The target is the DEK C-terminal domain-containing protein from Trichonephila, possibly a single domain of it.

Target sequence: MYKNALKEDLIRVVEDLDGTVESTDTIAKLKTKIEKSSTFESDPDFVKTLIQNCIDERVSRNEREATLEKQKVELA

Starting minibinder sequence: SNELKEQVIEILEKMINVLKTAELEDIVEEVFILIREILKKIRHLPPPLKKRIANILVKQREAAKEPPSEEVKEELIKLAEEAIEVLRQ

A model of the two together, with the target as the first chain:
């Protein structure tokens, strides 16, 4: 379920589930918060969708930033 | 509730507007942001409706992984319109 998820992605998923994220939360704590949510209990496949969406958004953002950096260098 | 459905429809209409008006290179990030907003709201919908909308959003996410093009924009718009129709049933 968490394959390729970074701590950043888990933070966003906890927030999407209306959970509270603390600055001291570890990856293990974040996973526990996700797995204790009512949404996970009733619909774990939906939570898998939330996780994958956060991962894909991050990957897309990183690819766009890399493209813009290449364009900036080429114009210099 | 009907209020929740209307909120999701409003986000989908914003998505269609972005797809029609924004630069190709900007549409993908905006679509991902709006998909996240919709997912947050639909988790409270009745399970059959939630599943139908979630499946459409997954198709949008997969389409948005392709290089931006007018064909990708058209597919994302069609999927958003399909989701609106499902919500209005």
């Amino acid at each position: 379920m968490y394959k390729n998820a970074l701590k950043e992605d888990l933070i966003r998923v906890v927030e999407d589930l209306d959970g509270t994220v603390e600055s001291t939360d570890t990856i293990a704590k974040l996973k526990t918060k996700i797995e204790k949510s009512s949404t996970f209990e009733s619909d774990p496949d939906f939570v898998k969708t939330l996780i994958q969406n956060c991962i894909d958004e991050r990957v897309s953002r990183n690819e766009r930033e890399a493209t813009l950096e290449k364009q900036k260098v080429e114009l210099a | 509730s009907n209020e929740l459905k209307e909120q999701v429809i409003e986000i989908l209409e914003k998505m269609i507007n972005v797809l029609k008006t924004a630069e190709l290179e900007d549409i993908v990030e905006e679509v991902f942001i709006l998909i996240r907003e919709i997912l947050k709201k639909i988790r409270h919908l009745p399970p059959p409706l939630k599943k139908r909308i979630a499946n459409i959003l997954v198709k949008q996410r997969e389409a948005a992984k392709e290089p931006p093009s007018e064909e990708v924009k058209e597919e994302l718009i069609k999927l958003a319109e399909e989701a609106i129709e499902v919500l209005r049933q």

All structures and binding effects described here were predicted computationally, not measured in a laboratory.

## Step 1: L39I

L39, in the binder's second helix, packed against target F46, T49, L50 and N53. With L39I in place, the binder was predicted to fall far short of the starting design, which was retained. I39 no longer reached T49, and binder R36 lost its salt bridge to target E15. Isoleucine branches closer to the backbone than leucine and probably fitted this largely hydrophobic patch less well.

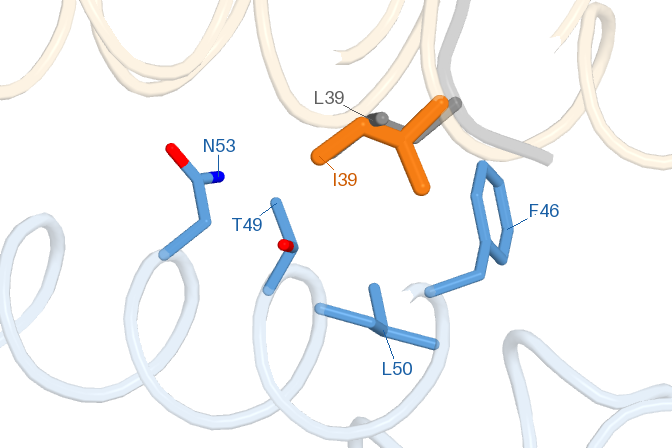
L39I beside target F46, T49, L50 and N53, with the old side chain in gray, the new one in orange and target residues in blue. Each close-up shows one of several predicted models, with close polar atoms joined by dashes; the text goes by what most predictions agree on, which may be fewer bonds.

## Step 2: H44N

Binder H44, in the second helix, only grazed target D18. With H44N, predicted binding remained about level with the best design so far, and histidine stayed. N44 made no persistent target contact, suggesting a peripheral position.

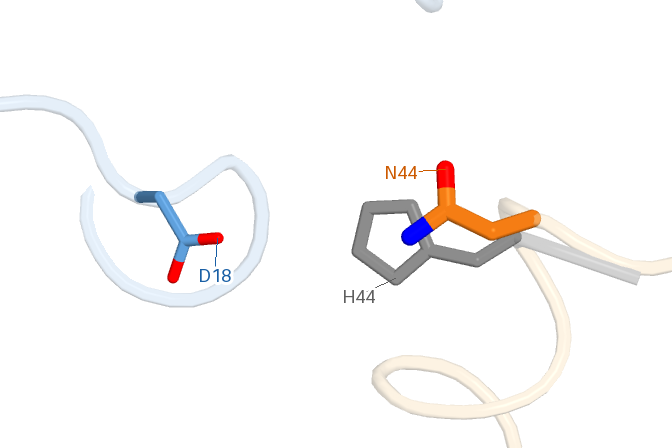
H44N near target D18.

## Step 3: F32G and R36Y

In the binder's second helix, F32 rested on target D56, E57 and S60, while R36 lay against target R12 and D16 and formed salt bridges with E15 and D16. Modeling suggested that F32G with R36Y greatly loosened binding, and both were discarded. No reliable bound arrangement emerged. Glycine removes the aromatic ring and destabilizes helices, and tyrosine lacks arginine's charge, so either could have been responsible.

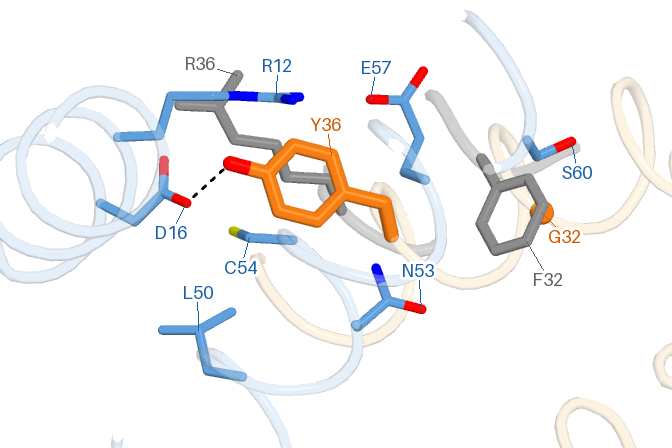
R36Y and F32G among target R12, D16, N53, E57 and S60.

## Step 4: K50Y and K65R

In the binder's third helix, K50 formed a salt bridge with target D43 and touched F46, while K65 paired with target D56. The predicted effect of K50Y with K65R was essentially null, and neither was kept. Y50 hydrogen-bonded to D43 and packed against it and F46, perhaps compensating for the lost charge. R65 preserved the salt bridge to D56.

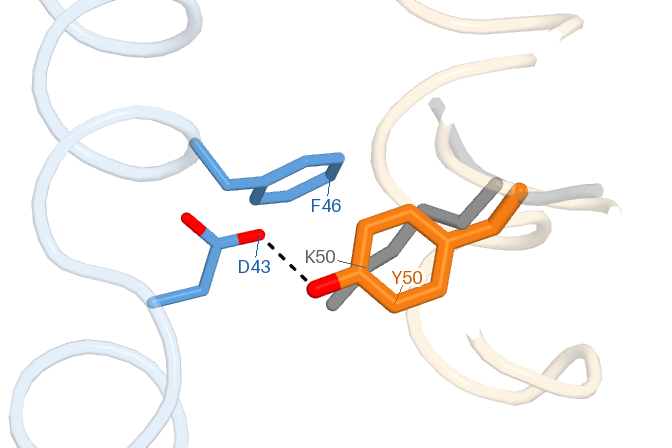
K50Y beside target D43 and F46.

## Step 5: R36P and L39I

Binder R36 engaged target R12, E15 and D16, and binder L39 covered the patch around target F46 and L50. Carrying R36P and L39I, the binder was predicted to perform far worse than the best design so far, and the pair was dropped. Its placement on the target was uncertain. L39I had already been damaging alone; proline may have added to this by disrupting the helix.

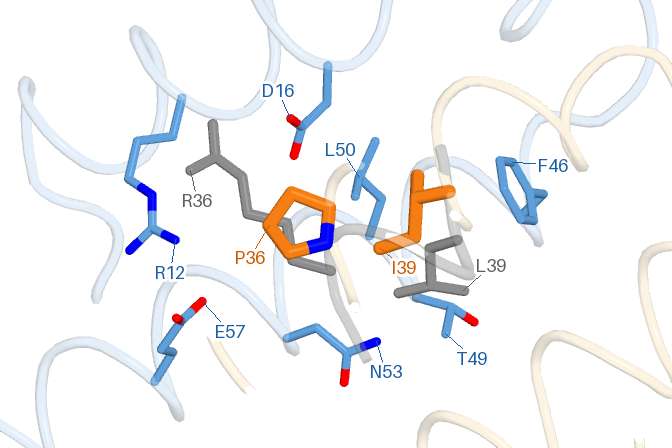
R36P and L39I facing target R12, D16, F46, T49, L50 and N53.

## Step 6: L76F

L76, in the binder's fourth helix, had no lasting contact with the target. With L76F, predicted binding improved, and this became the best design so far. F76 also stayed clear of the target, so the contacts did not explain the gain. Better packing within the binder is one possibility.

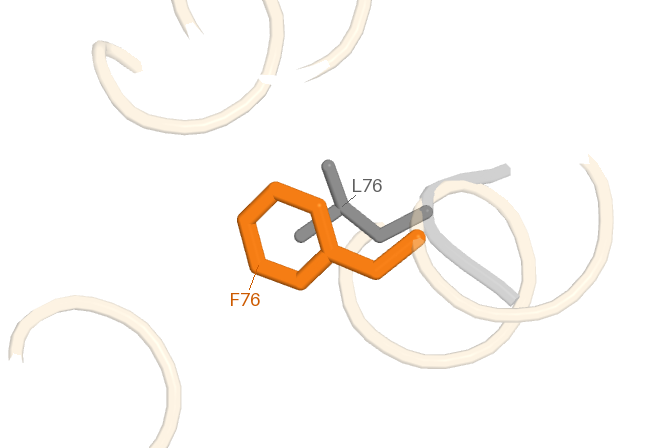
L76F, with no target residue close enough to be drawn.

## Step 7: K65H

Binder K65 formed a salt bridge with target D56. The modeled complex suggested that K65H left binding about the same, and lysine was retained. H65 packed against D56 and hydrogen-bonded to it, apparently an adequate replacement for the charge pair.

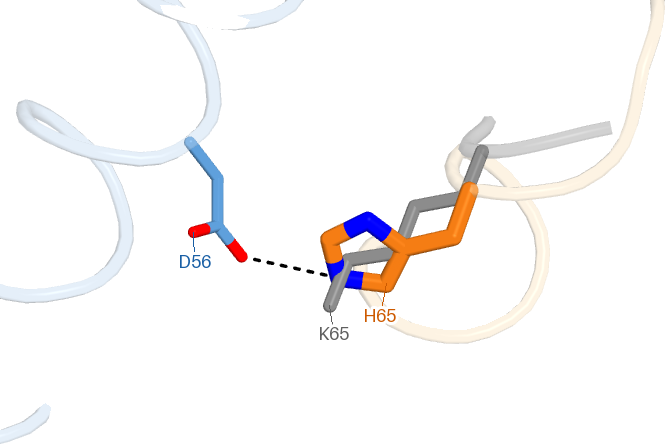
K65H beside target D56.

## Step 8: R43V

R43, in the binder's second helix, formed a salt bridge with target D18, hydrogen-bonded to the backbone of D16 and lay against L17 and F46. The predicted effect of R43V was unfavorable, and it was not adopted. V43 touched only target T39 and F46. Short and nonpolar, valine could supply neither polar interaction, which likely accounted for the decline.

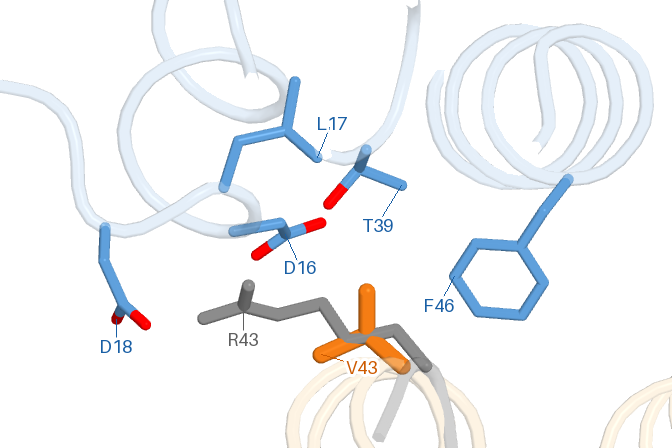
R43V among target D16, L17, D18, T39 and F46.

## Step 9: K50R

Binder K50 paired with target D43 and touched F46. With K50R in place, the binder was predicted to outperform the best design so far, and the substitution was carried forward. R50 preserved both interactions and also packed against D43, while binder R43 gained contact with target T39. Arginine may have combined lysine's charge with the broader packing seen for tyrosine.

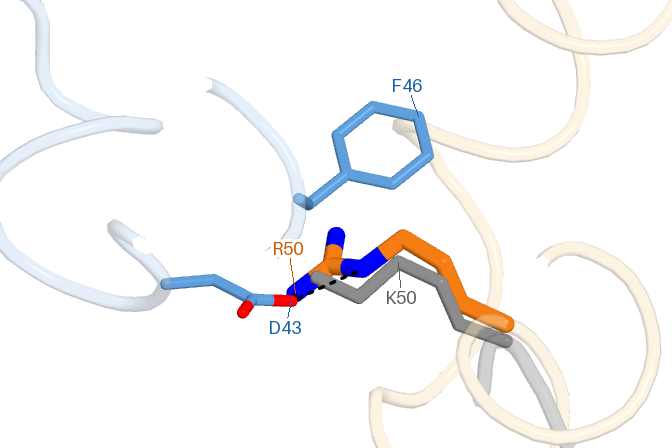
K50R beside target D43 and F46.

## Step 10: E29L and R61M

E29, in the binder's second helix, formed a salt bridge with target R64. Binder R61, in the third, paired with target D56 and packed against Q52 and N53. With E29L and R61M, predicted binding improved, and both were kept.

L29 packed against target S60 and R61, and its backbone hydrogen-bonded to S60; M61 still touched Q52 and N53. Binder F32, I33 and I35 gained contacts with target N53 or E57, though these had also appeared in steps 1 and 4 without a net gain. Nonpolar packing may have outweighed the lost salt bridges, but neither substitution could be credited alone.

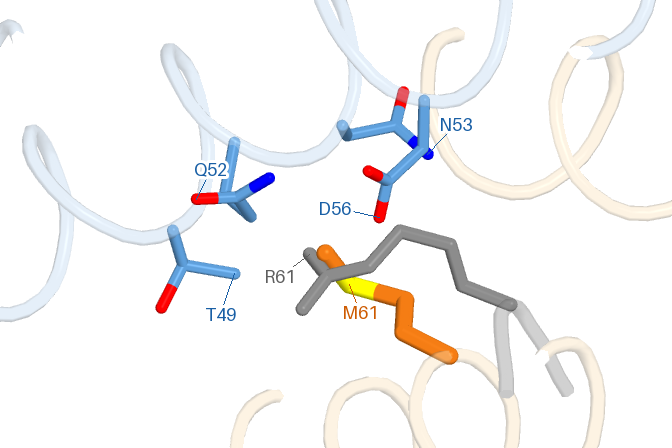
R61M near target T49, Q52, N53 and D56.

## Step 11: E25A

Binder E25, in the second helix, now only brushed target R64. Modeling suggested that E25A did not appreciably change binding, and glutamate stayed. A25 was equally marginal, so the acidic side chain probably contributed little.

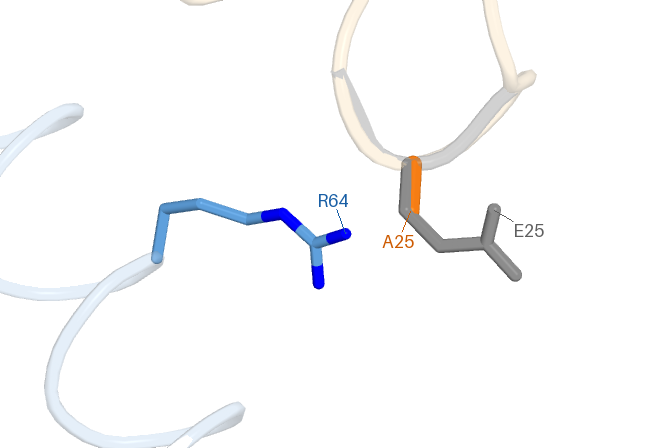
E25A near target R64.

## Step 12: F32V and L39W

Binder F32 covered target D56, E57 and S60, with a backbone hydrogen bond to N53, and binder L39 sat on target F46, T49, L50 and N53. The predicted effect of F32V with L39W was strongly unfavorable, and both were rejected.

V32 touched only E57, whereas W39 kept leucine's partners and hydrogen-bonded to N53. Binder D26 lost its salt bridge to target R64, and binder L29 parted from target S60. A smaller residue at 32, a bulkier one at 39, or both may have shifted the helix.

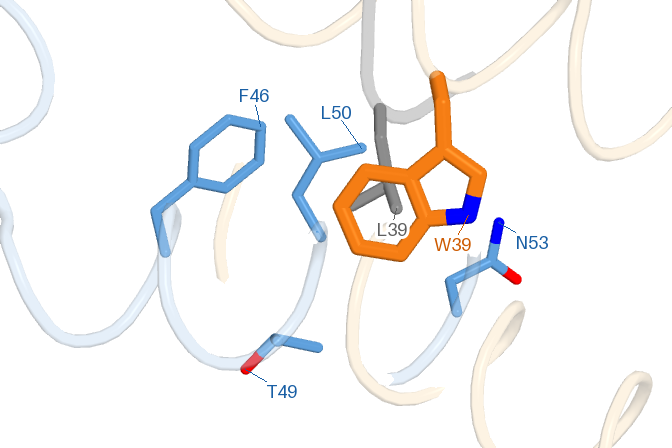
L39W against target F46, T49, L50 and N53.

## Step 13: R36H

Binder R36 formed a salt bridge with target D16 but lay close to the like-charged target R12. With R36H in place, the binder was predicted to match the best design so far, and arginine was retained. H36 hydrogen-bonded to R12 and D16 and, through its backbone, to target N53. These bonds and reduced repulsion may have offset the lost salt bridge.

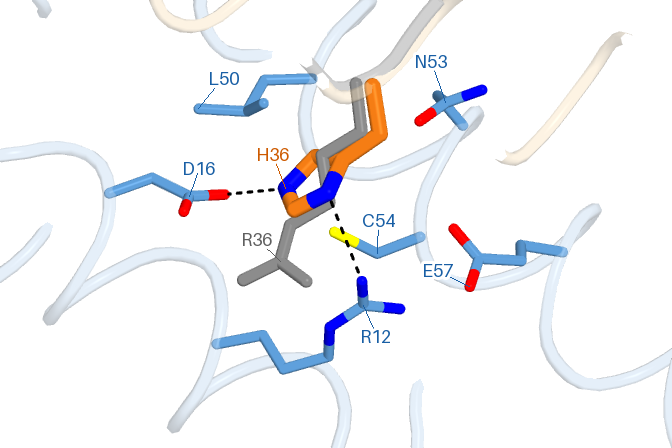
R36H near target R12, D16 and N53.

## Step 14: K51N and V58H

In the binder's third helix, K51 skimmed target D45 and V58 packed against target T49. With K51N and V58H, predicted binding was essentially unchanged, and neither was carried forward. N51 only grazed target D43, while H58 kept the T49 packing and added a hydrogen bond to it. That bond may have done little more than replace one to water.

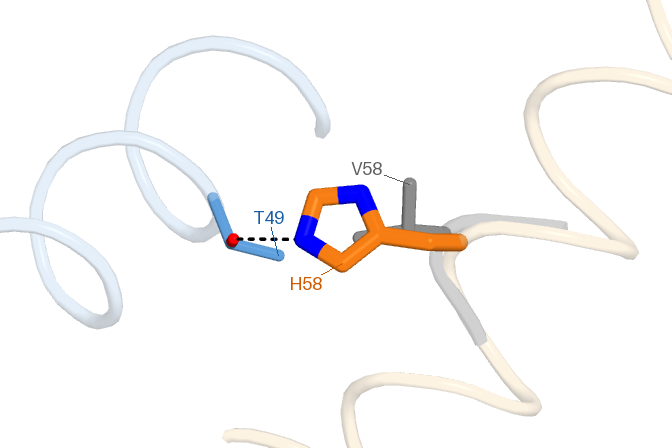
V58H beside target T49.

## Step 15: V28I

Binder V28, in the second helix, made only glancing contact with target S60. The modeled complex suggested that V28I neither tightened nor loosened binding, and valine stayed. I28 was similarly distant, its extra carbon apparently adding no useful packing.

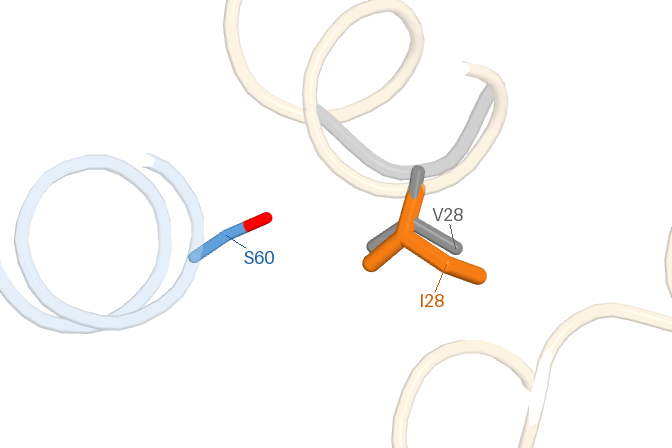
V28I near target S60.

## Step 16: M61I

Binder M61 packed against target Q52 and N53. The predicted effect of M61I was negligible, and methionine was retained. I61 merely brushed target T49, N53 and D56, suggesting that close packing at this position was dispensable.

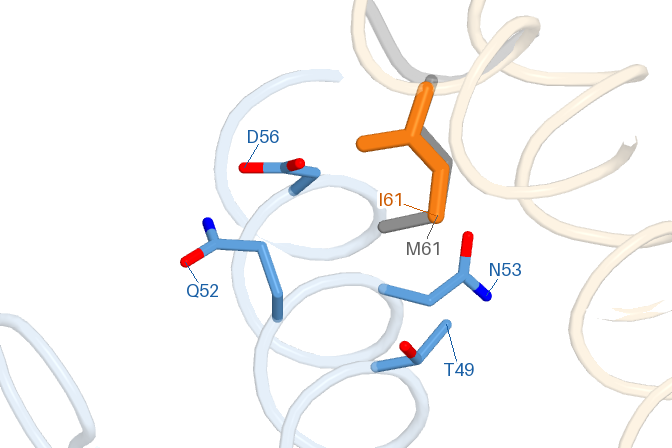
M61I near target T49, Q52, N53 and D56.

## Final design and target preferences

The best design overall carried E29L, K50R, R61M and L76F. It was predicted to bind far better than the starting design, with a confidently modeled interface.

Final sequence: SNELKEQVIEILEKMINVLKTAELEDIVLEVFILIREILKKIRHLPPPLRKRIANILVKQMEAAKEPPSEEVKEEFIKLAEEAIEVLRQ

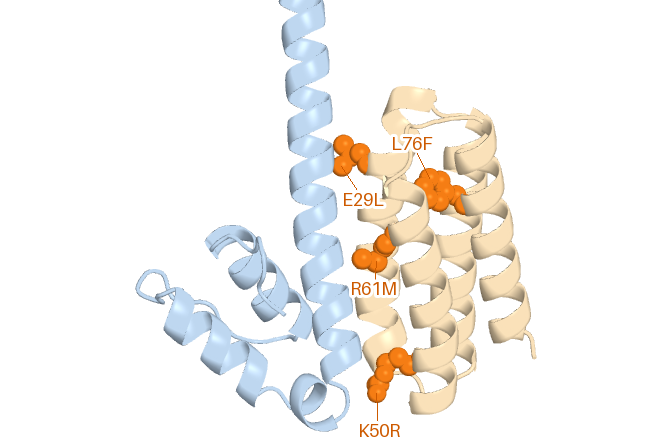
The final complex, with the target in pale blue, the binder in pale orange and side chains differing from the start as orange spheres.

The predictions favored an interface carried mainly by the binder's second helix: leucine at 39 on the target's F46–L50 patch, flanked by arginines at 43 and 50 reaching the acidic target residues D18 and D43. Phenylalanine at 32, over target D56, E57 and S60, appeared worth keeping, although it was never changed alone. Position 36 accepted arginine or histidine, both able to make polar contact with target D16. Nonpolar residues at binder 29 and 61 were favored as a pair, as was phenylalanine at 76, away from the interface. Binder positions 25, 28, 44, 51, 58 and 65 tolerated the substitutions tried.

The predictions argued against isoleucine at 39 and valine at 43, and against the combinations F32G with R36Y, R36P with L39I, and F32V with L39W. An added hydrogen bond did not by itself ensure better predicted binding.